A tryptophan on a strand of the Streptomyces prevent-host-death protein offered a binding partner both a broad ring to lie against and a backbone to pair with. The binder in this case was a nanobody, varied by swaps made each time on the best design so far. Every structure and every verdict on binding came from prediction, and none from measurement.

Target sequence: MSLRAAALRTALEHALDEPVHALAIPNGIRIQVPAPDNTDTGRWRAALAALRTADRWGSNDTTDAPEIWAVVQDEVNS

Starting nanobody: AVQLQASGGGFVQPGGSLRLSCAASGFTLWLNSMGWFRQAPGKEREFVSYISLIGGSTYYADSVKGRFTISRDNSKNTVYLQMNSLRAEDTATYYCAKSSFAGRYRREEDYDYWGQGTQVTVSS

Residues were numbered sequentially along each chain, without an antibody scheme. The tryptophan was the target's W57. At the start, the binder's CDR3 loop paired with its strand, backbone to backbone, while CDR2 rested against W57 and the helix bearing the target's W44 and L48. CDR1 formed hydrogen bonds to the target's S59 and D61.

## Step 1: W30→F and S100→D

The binder's W30, in CDR1, lay against target N38, and its S100, in CDR3, paired with the backbone of target S59. What the two swaps did to predicted binding was weaken it. No reliable pose emerged, so the loss could not be divided between the smaller ring and the new charge, and both were dropped.

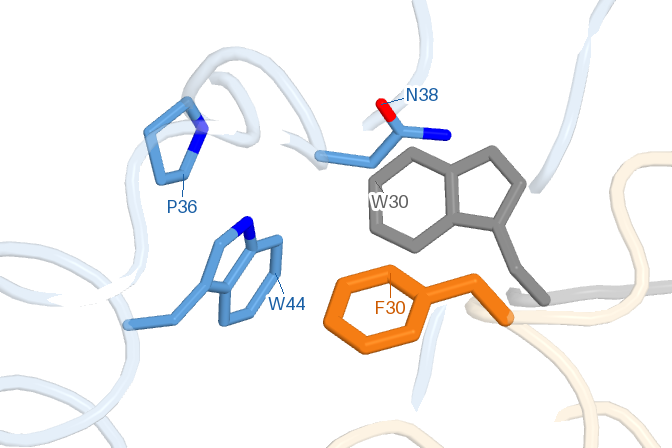
W30→F near target P36, N38 and W44, with the old side chain gray, the new one orange and target residues blue. The close-ups each come from a single predicted structure, whose polar contacts are dashed; the text goes by what most predictions agree on, which may be fewer bonds.

## Step 2: G55→E

The binder's G55, in CDR2, only grazed L48 on the target's helix. Glutamate there yielded a binder predicted to grip more firmly than the best design so far. The new side chain lay against L48 and formed a salt bridge with target R52, a helical turn away. Its methylene groups probably suited the leucine as its carboxylate suited the arginine. The swap was carried forward.

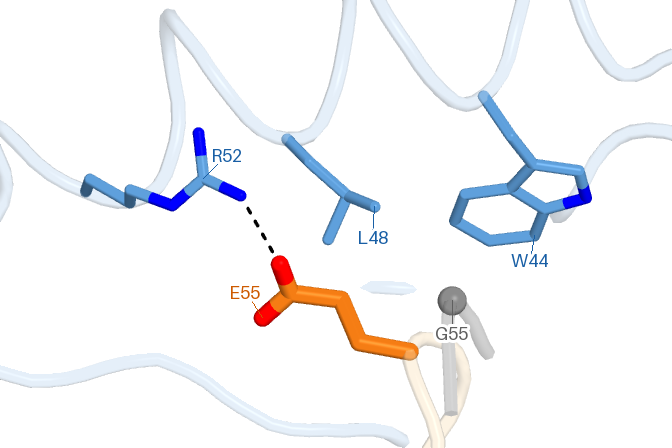
G55→E with target W44, L48 and R52.

## Step 3: L53→Q

The binder's L53, also in CDR2, covered target W57 and G58. After the swap to glutamine, the binder showed a large loss in predicted affinity, and the model could not place it with confidence. Glycine leaves a strand's surface open to a neighbor's side chain, and an amide buried there would probably lose its water without finding new partners. Leucine stayed.

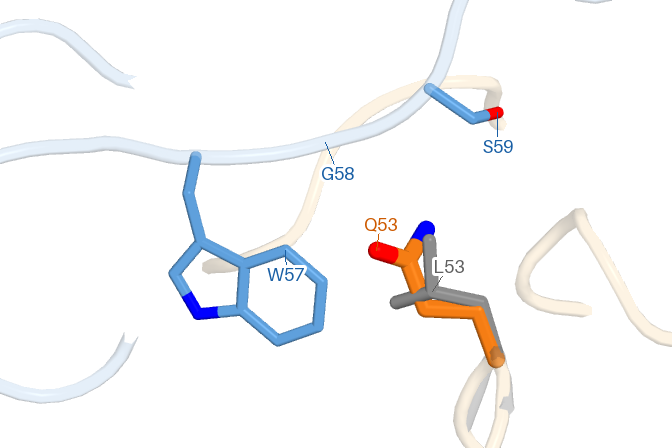
L53→Q laid onto the earlier pose, with target W57, G58 and S59.

## Step 4: W30→Y

In the best design so far, the binder's W30 touched target W44 as well as N38. What tyrosine did to predicted binding was leave it about as it was. Y30 met the same residues, suggesting that another aromatic ring with a polar group could stand in for the indole. With nothing gained, W30 was retained.

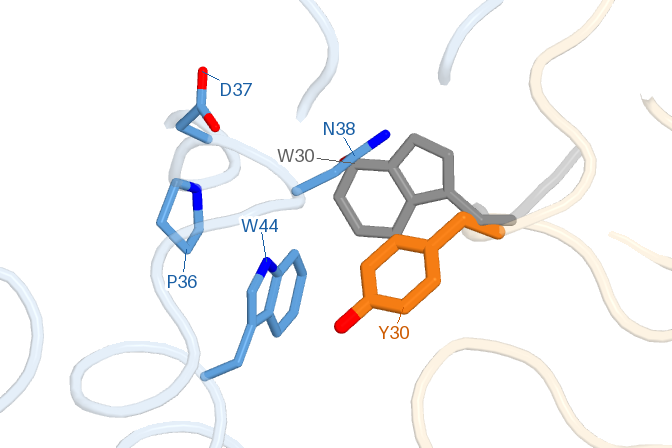
W30→Y with target P36, D37, N38 and W44.

## Step 5: S100→F

The binder's S100 held target S59 through a hydrogen bond between their backbones. Phenylalanine yielded a binder expected to grip far less firmly, and it was set aside. No dependable pose showed why, although paired backbones run close together and a bulky ring may have been hard to fit beside them.

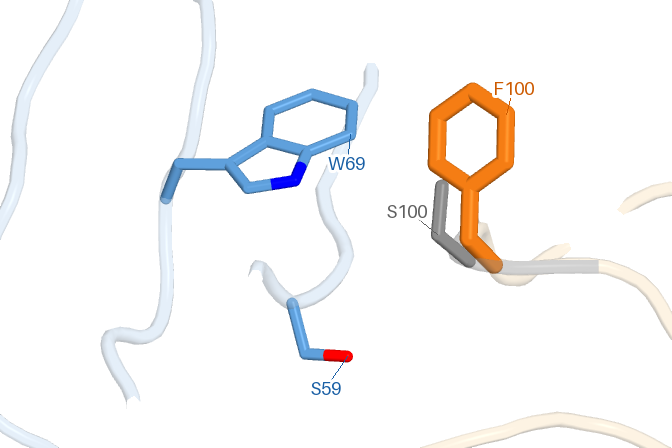
S100→F with target S59 and W69.

## Step 6: L31→W and S100→F

The same swap of the strand-pairing serine came with tryptophan in place of the binder's L31. That CDR1 leucine touched target S59, D61 and P66 and made a backbone hydrogen bond to S59. After both swaps, the binder showed a loss in computed affinity relative to the best design so far, and neither was kept.

W31 preserved the leucine's contacts and reached target A35 and W44, while F100 met target W69. The loss was milder than with S100→F alone, so the tryptophan seemed to compensate in part. However, the binder's T28 and N32 lost hydrogen bonds to target D61, and its R104 approached the like charge of target R56. These costs may have outweighed the added packing.

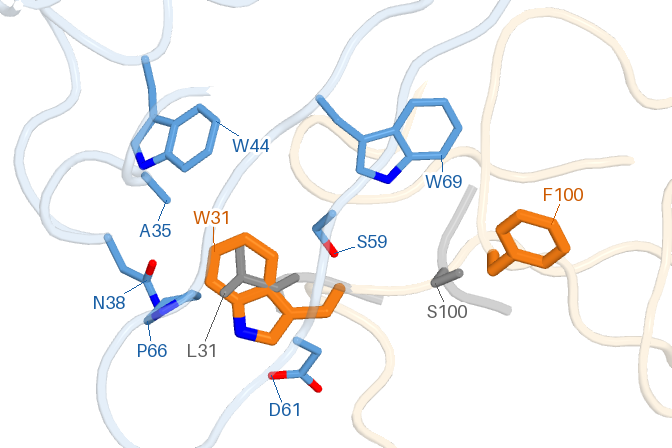
L31→W and S100→F with target A35, W44, S59, D61, P66 and W69.

## Step 7: S100→R and A102→V

The binder's S100 and A102 paired with the backbones of target S59 and W57, respectively, and the alanine also nestled against W57. The effect of arginine and valine was to weaken predicted binding sharply, leaving no trustworthy pose. Both enlarged small side chains along the paired stretch, so crowding was plausible, though neither could be singled out. The pair was discarded.

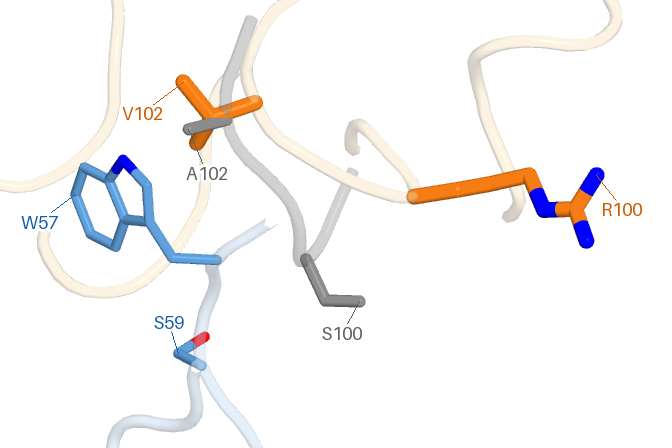
S100→R and A102→V laid onto the earlier pose, with target W57 and S59.

## Step 8: F27→Q and T28→K

In the binder's CDR1, F27 just brushed target D61, while T28 rested against that aspartate and made a backbone hydrogen bond to it. The swaps yielded a binder predicted to hold much less firmly, and they were not adopted. Its placement was uncertain. Removing a ring that may have braced the loop was one possible cause, but this step could not separate that from adding the lysine.

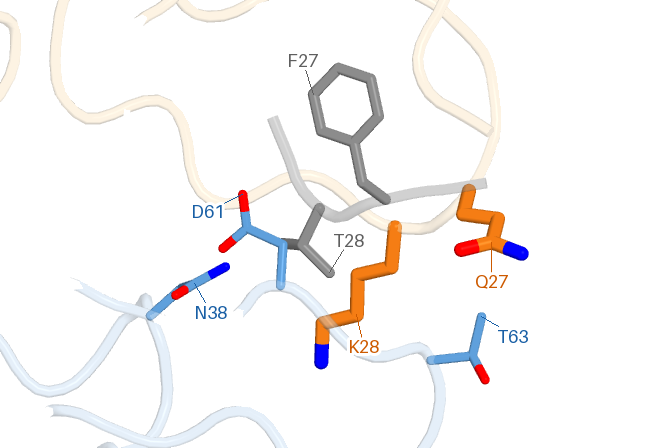
F27→Q and T28→K with target N38, D61 and T63.

## Step 9: S100→T

Threonine added a methyl group to the binder's S100, the backbone partner of target S59. After this swap, the binder stood roughly level in predicted affinity with the best design so far. The backbone hydrogen bond survived, consistent with a position that accommodated small, neutral side chains. Serine remained in the design.

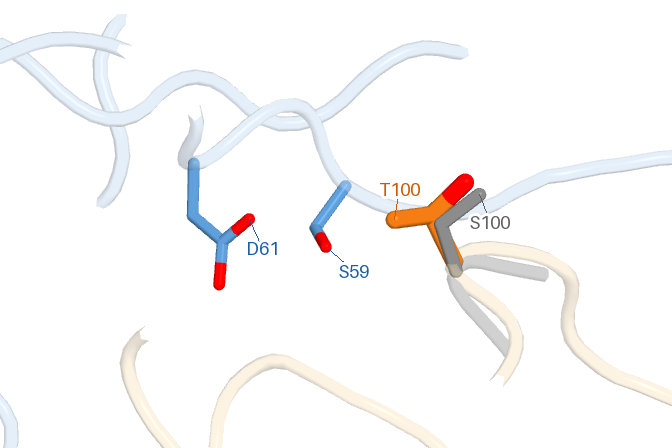
S100→T with target S59 and D61.

## Step 10: W30→Y and L31→I

The binder's W30 lay against target N38 and W44, and its L31 against target S59, D61 and P66. What these conservative swaps did to modelled binding was weaken it greatly. No convincing pose remained, and both were dropped. Since tyrosine alone had been tolerated, suspicion fell on the isoleucine or the combination. Branching next to the backbone may have disturbed the hydrogen bond that L31 made to S59.

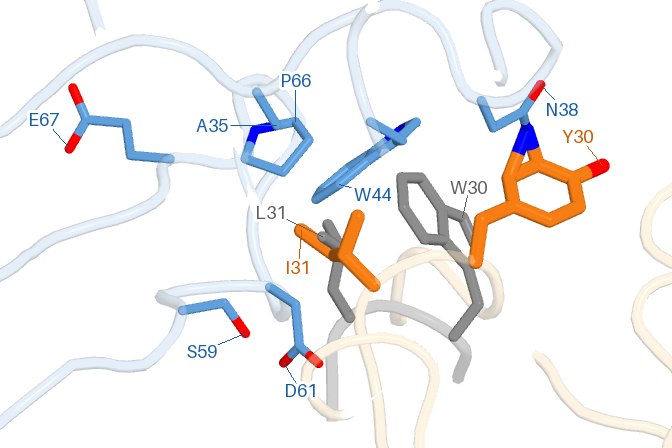
W30→Y and L31→I with target N38, W44, S59, D61 and P66.

## Step 11: W30→K and N32→T

These CDR1 swaps removed the binder's ring beside target N38 and W44, along with the asparagine that hydrogen-bonded to target D61. They yielded a binder computed to grip far more loosely, with no settled pose, and were left behind. Lysine lacks a flat face and threonine has a shorter reach than asparagine, so either could have contributed.

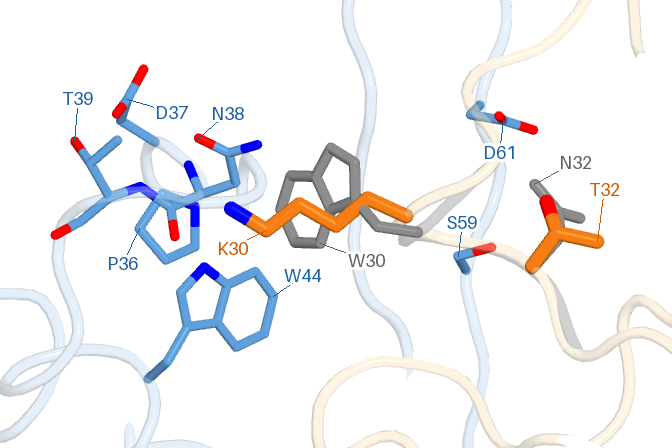
W30→K and N32→T laid onto the earlier pose, with target N38, W44, S59 and D61.

## Step 12: W30→R

Here the binder's W30, the neighbor of target N38 and W44, was changed alone. With arginine, the binder showed a steep fall in expected affinity and could not be placed reliably, so tryptophan stayed. Arginine's tip is flat but charged and strongly hydrated. Set beside the tyrosine result, this suggested that the patch preferred an uncharged aromatic ring.

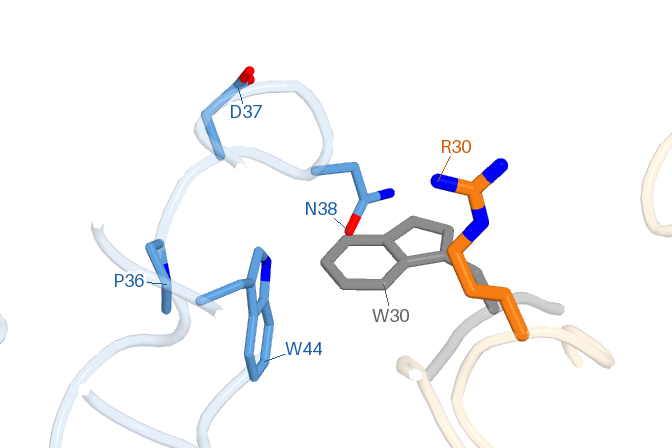
W30→R with target P36, D37, N38 and W44.

## Step 13: L53→F and I54→F

In CDR2, the binder's L53 covered target W57 and G58, and its I54 touched target W44, L48 and W57. What the two phenylalanines did was weaken predicted binding, and neither was retained. F53 kept the leucine's contacts and spread to W44 and L48, while F54 stayed on the helix but lost W57. The rings may have competed for the same surface, where the smaller branched side chains fitted together better.

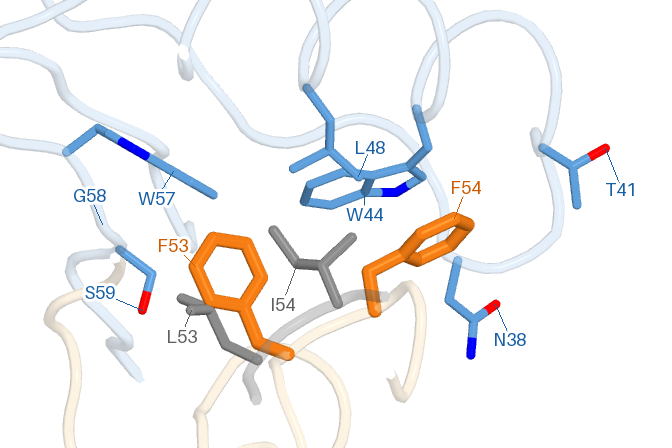
L53→F and I54→F with target W44, L48, W57 and G58.

## Step 14: F27→I and L31→F

The binder's F27 made only glancing contact with target D61, whereas its L31 sat among target S59, D61 and P66. The swaps produced a binder with a much weaker predicted grip and were abandoned. Without a credible pose, the contacts gave no explanation. Either change might have altered the shape of CDR1.

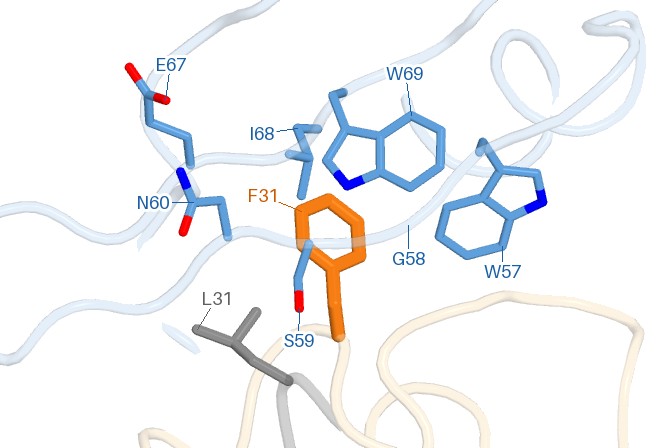
L31→F laid onto the earlier pose, with target G58, S59, N60 and I68.

## Step 15: F101→E

The binder's F101, between the strand-pairing residues of CDR3, leaned on target W69. After the swap to glutamate, the binder showed a gain in predicted affinity over the best design so far. E101 still touched W69, and it also lay along target R56 and formed a salt bridge with it. Contact with the tryptophan apparently needed no ring, and an acid could answer the neighboring charge as well. E101 joined E55 in the design.

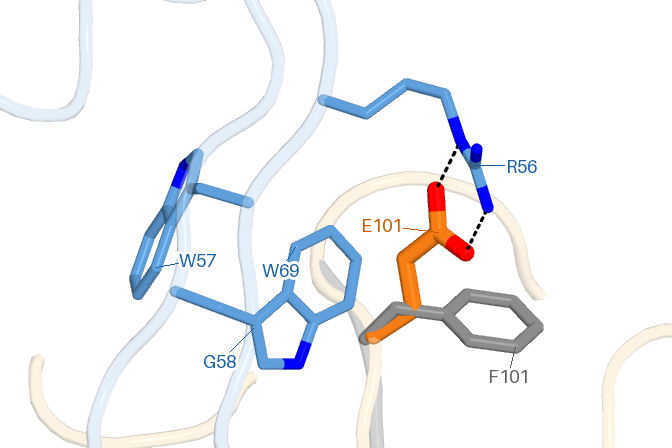
F101→E with target R56, W57, G58 and W69.

## Step 16: F27→Y

Tyrosine added only a hydroxyl to the binder's F27, which scarcely reached target D61. Its effect on computed binding was to weaken it severely, so phenylalanine stayed.

Y27 merely skimmed target N38 and D61, but the whole binder shifted. Its L31 lost the backbone hydrogen bond to target S59, its L53 left target G58, and its I54 left target W44. Such distant effects suggested that F27 helped position the binding loops, a role consistent with the losses when glutamine or isoleucine replaced it in paired swaps.

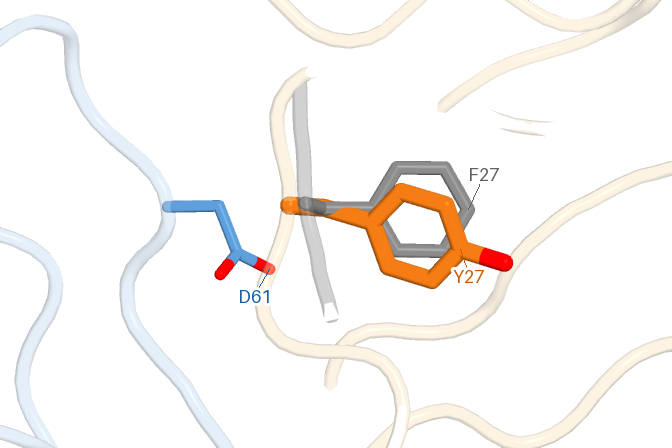
F27→Y near target D61, with the old binder laid onto the new pose.

## Step 17: T28→K and S57→D

The binder's T28 made a backbone hydrogen bond to target D61, and its S57, in CDR2, had no lasting contact with the target. The swaps yielded a binder predicted to grip more firmly, and both were carried forward.

K28 kept the same backbone bond and the binder's D57 found no steady partner, so the contacts did not explain the gain. Longer-range electrostatics may have helped, but neither swap could be credited alone. The acceptance of lysine here did point toward F27→Q as the likelier problem in step 8.

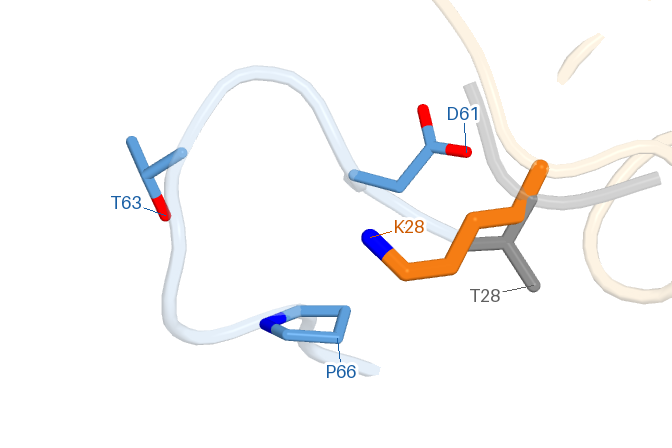
T28→K with target D61, T63 and P66.

## Step 18: N32→S and I54→N

The binder's N32 hydrogen-bonded to target D61, and its I54 rested on target W44 and L48. After these swaps, the binder showed a large drop in modelled affinity, and both were rejected.

S32 had no stable contact, N54 touched only W44, and the binder's E55 slipped off L48. Its L53 gained contact with W44 and its D57 formed a salt bridge with target R52, but these apparently could not repay the lost hydrogen bond and the uncovered leucine.

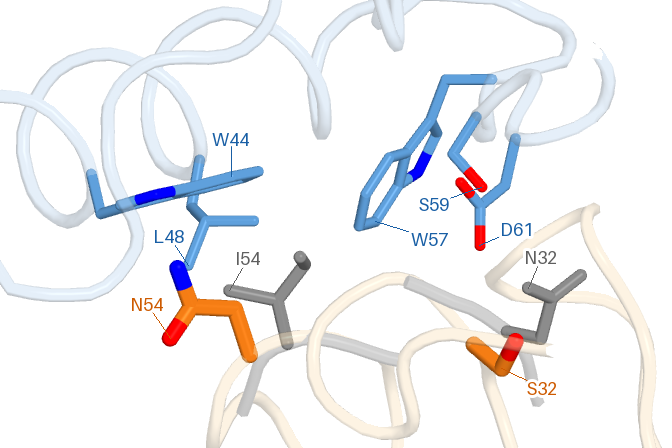
N32→S and I54→N with target W44, L48, W57, S59 and D61.

## Step 19: E101→F

The binder's E101 touched target W69 and R56 and formed a salt bridge with the arginine. What restoring phenylalanine did to predicted binding was weaken it. F101 kept only the contact with W69, which supported the inference that engaging R56 gave glutamate its advantage. E101 was retained.

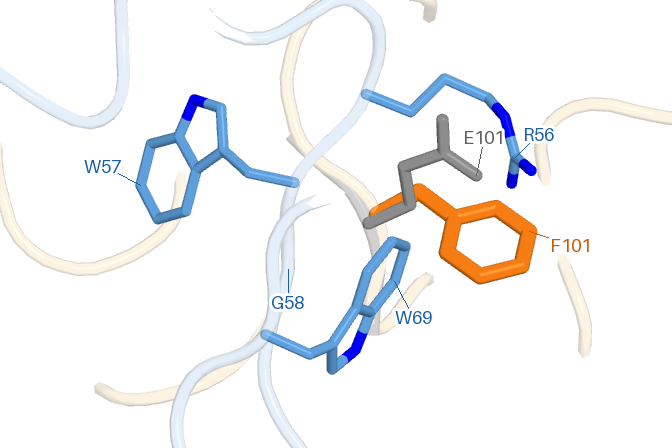
E101→F with target R56, W57, G58 and W69.

## The resulting design and the target's preferences

The best design overall was the one from step 17. It carried T28→K, G55→E, S57→D and F101→E, had a confidently modelled interface, and was predicted to bind far better than the start.

Final sequence: AVQLQASGGGFVQPGGSLRLSCAASGFKLWLNSMGWFRQAPGKEREFVSYISLIEGDTYYADSVKGRFTISRDNSKNTVYLQMNSLRAEDTATYYCAKSSEAGRYRREEDYDYWGQGTQVTVSS

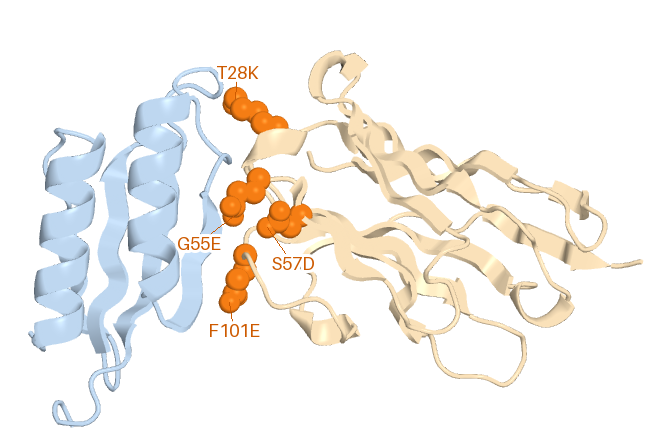
The final complex, with the target pale blue, the binder pale orange and the side chains that differ from the start as orange spheres.

The predictions favored a binder that paired with the target's strand, covered the adjoining hydrophobic patch and set acids beside its arginines. Small residues suited the pairing, with serine or threonine at binder position 100 and alanine at 102. The binder's aliphatic L53 and I54 suited the surface formed by target W44, L48, W57 and G58, and glutamates at binder positions 55 and 101 complemented target R52 and R56.

In CDR1, the predictions favored tryptophan or tyrosine at 30, leucine at 31, and hydrogen bonds to target D61 from N32 and through the backbone at 28. Phenylalanine was preferred at 27 despite its slight contact, and the binder's K28 and D57 were supported only as a pair. The clearest changes to avoid were a hydroxyl on F27, arginine at 30, a polar amide at 53 and a bulky ring at 100. Larger rings at both 53 and 54 were also disfavored, suggesting that fit mattered more on this surface than added bulk.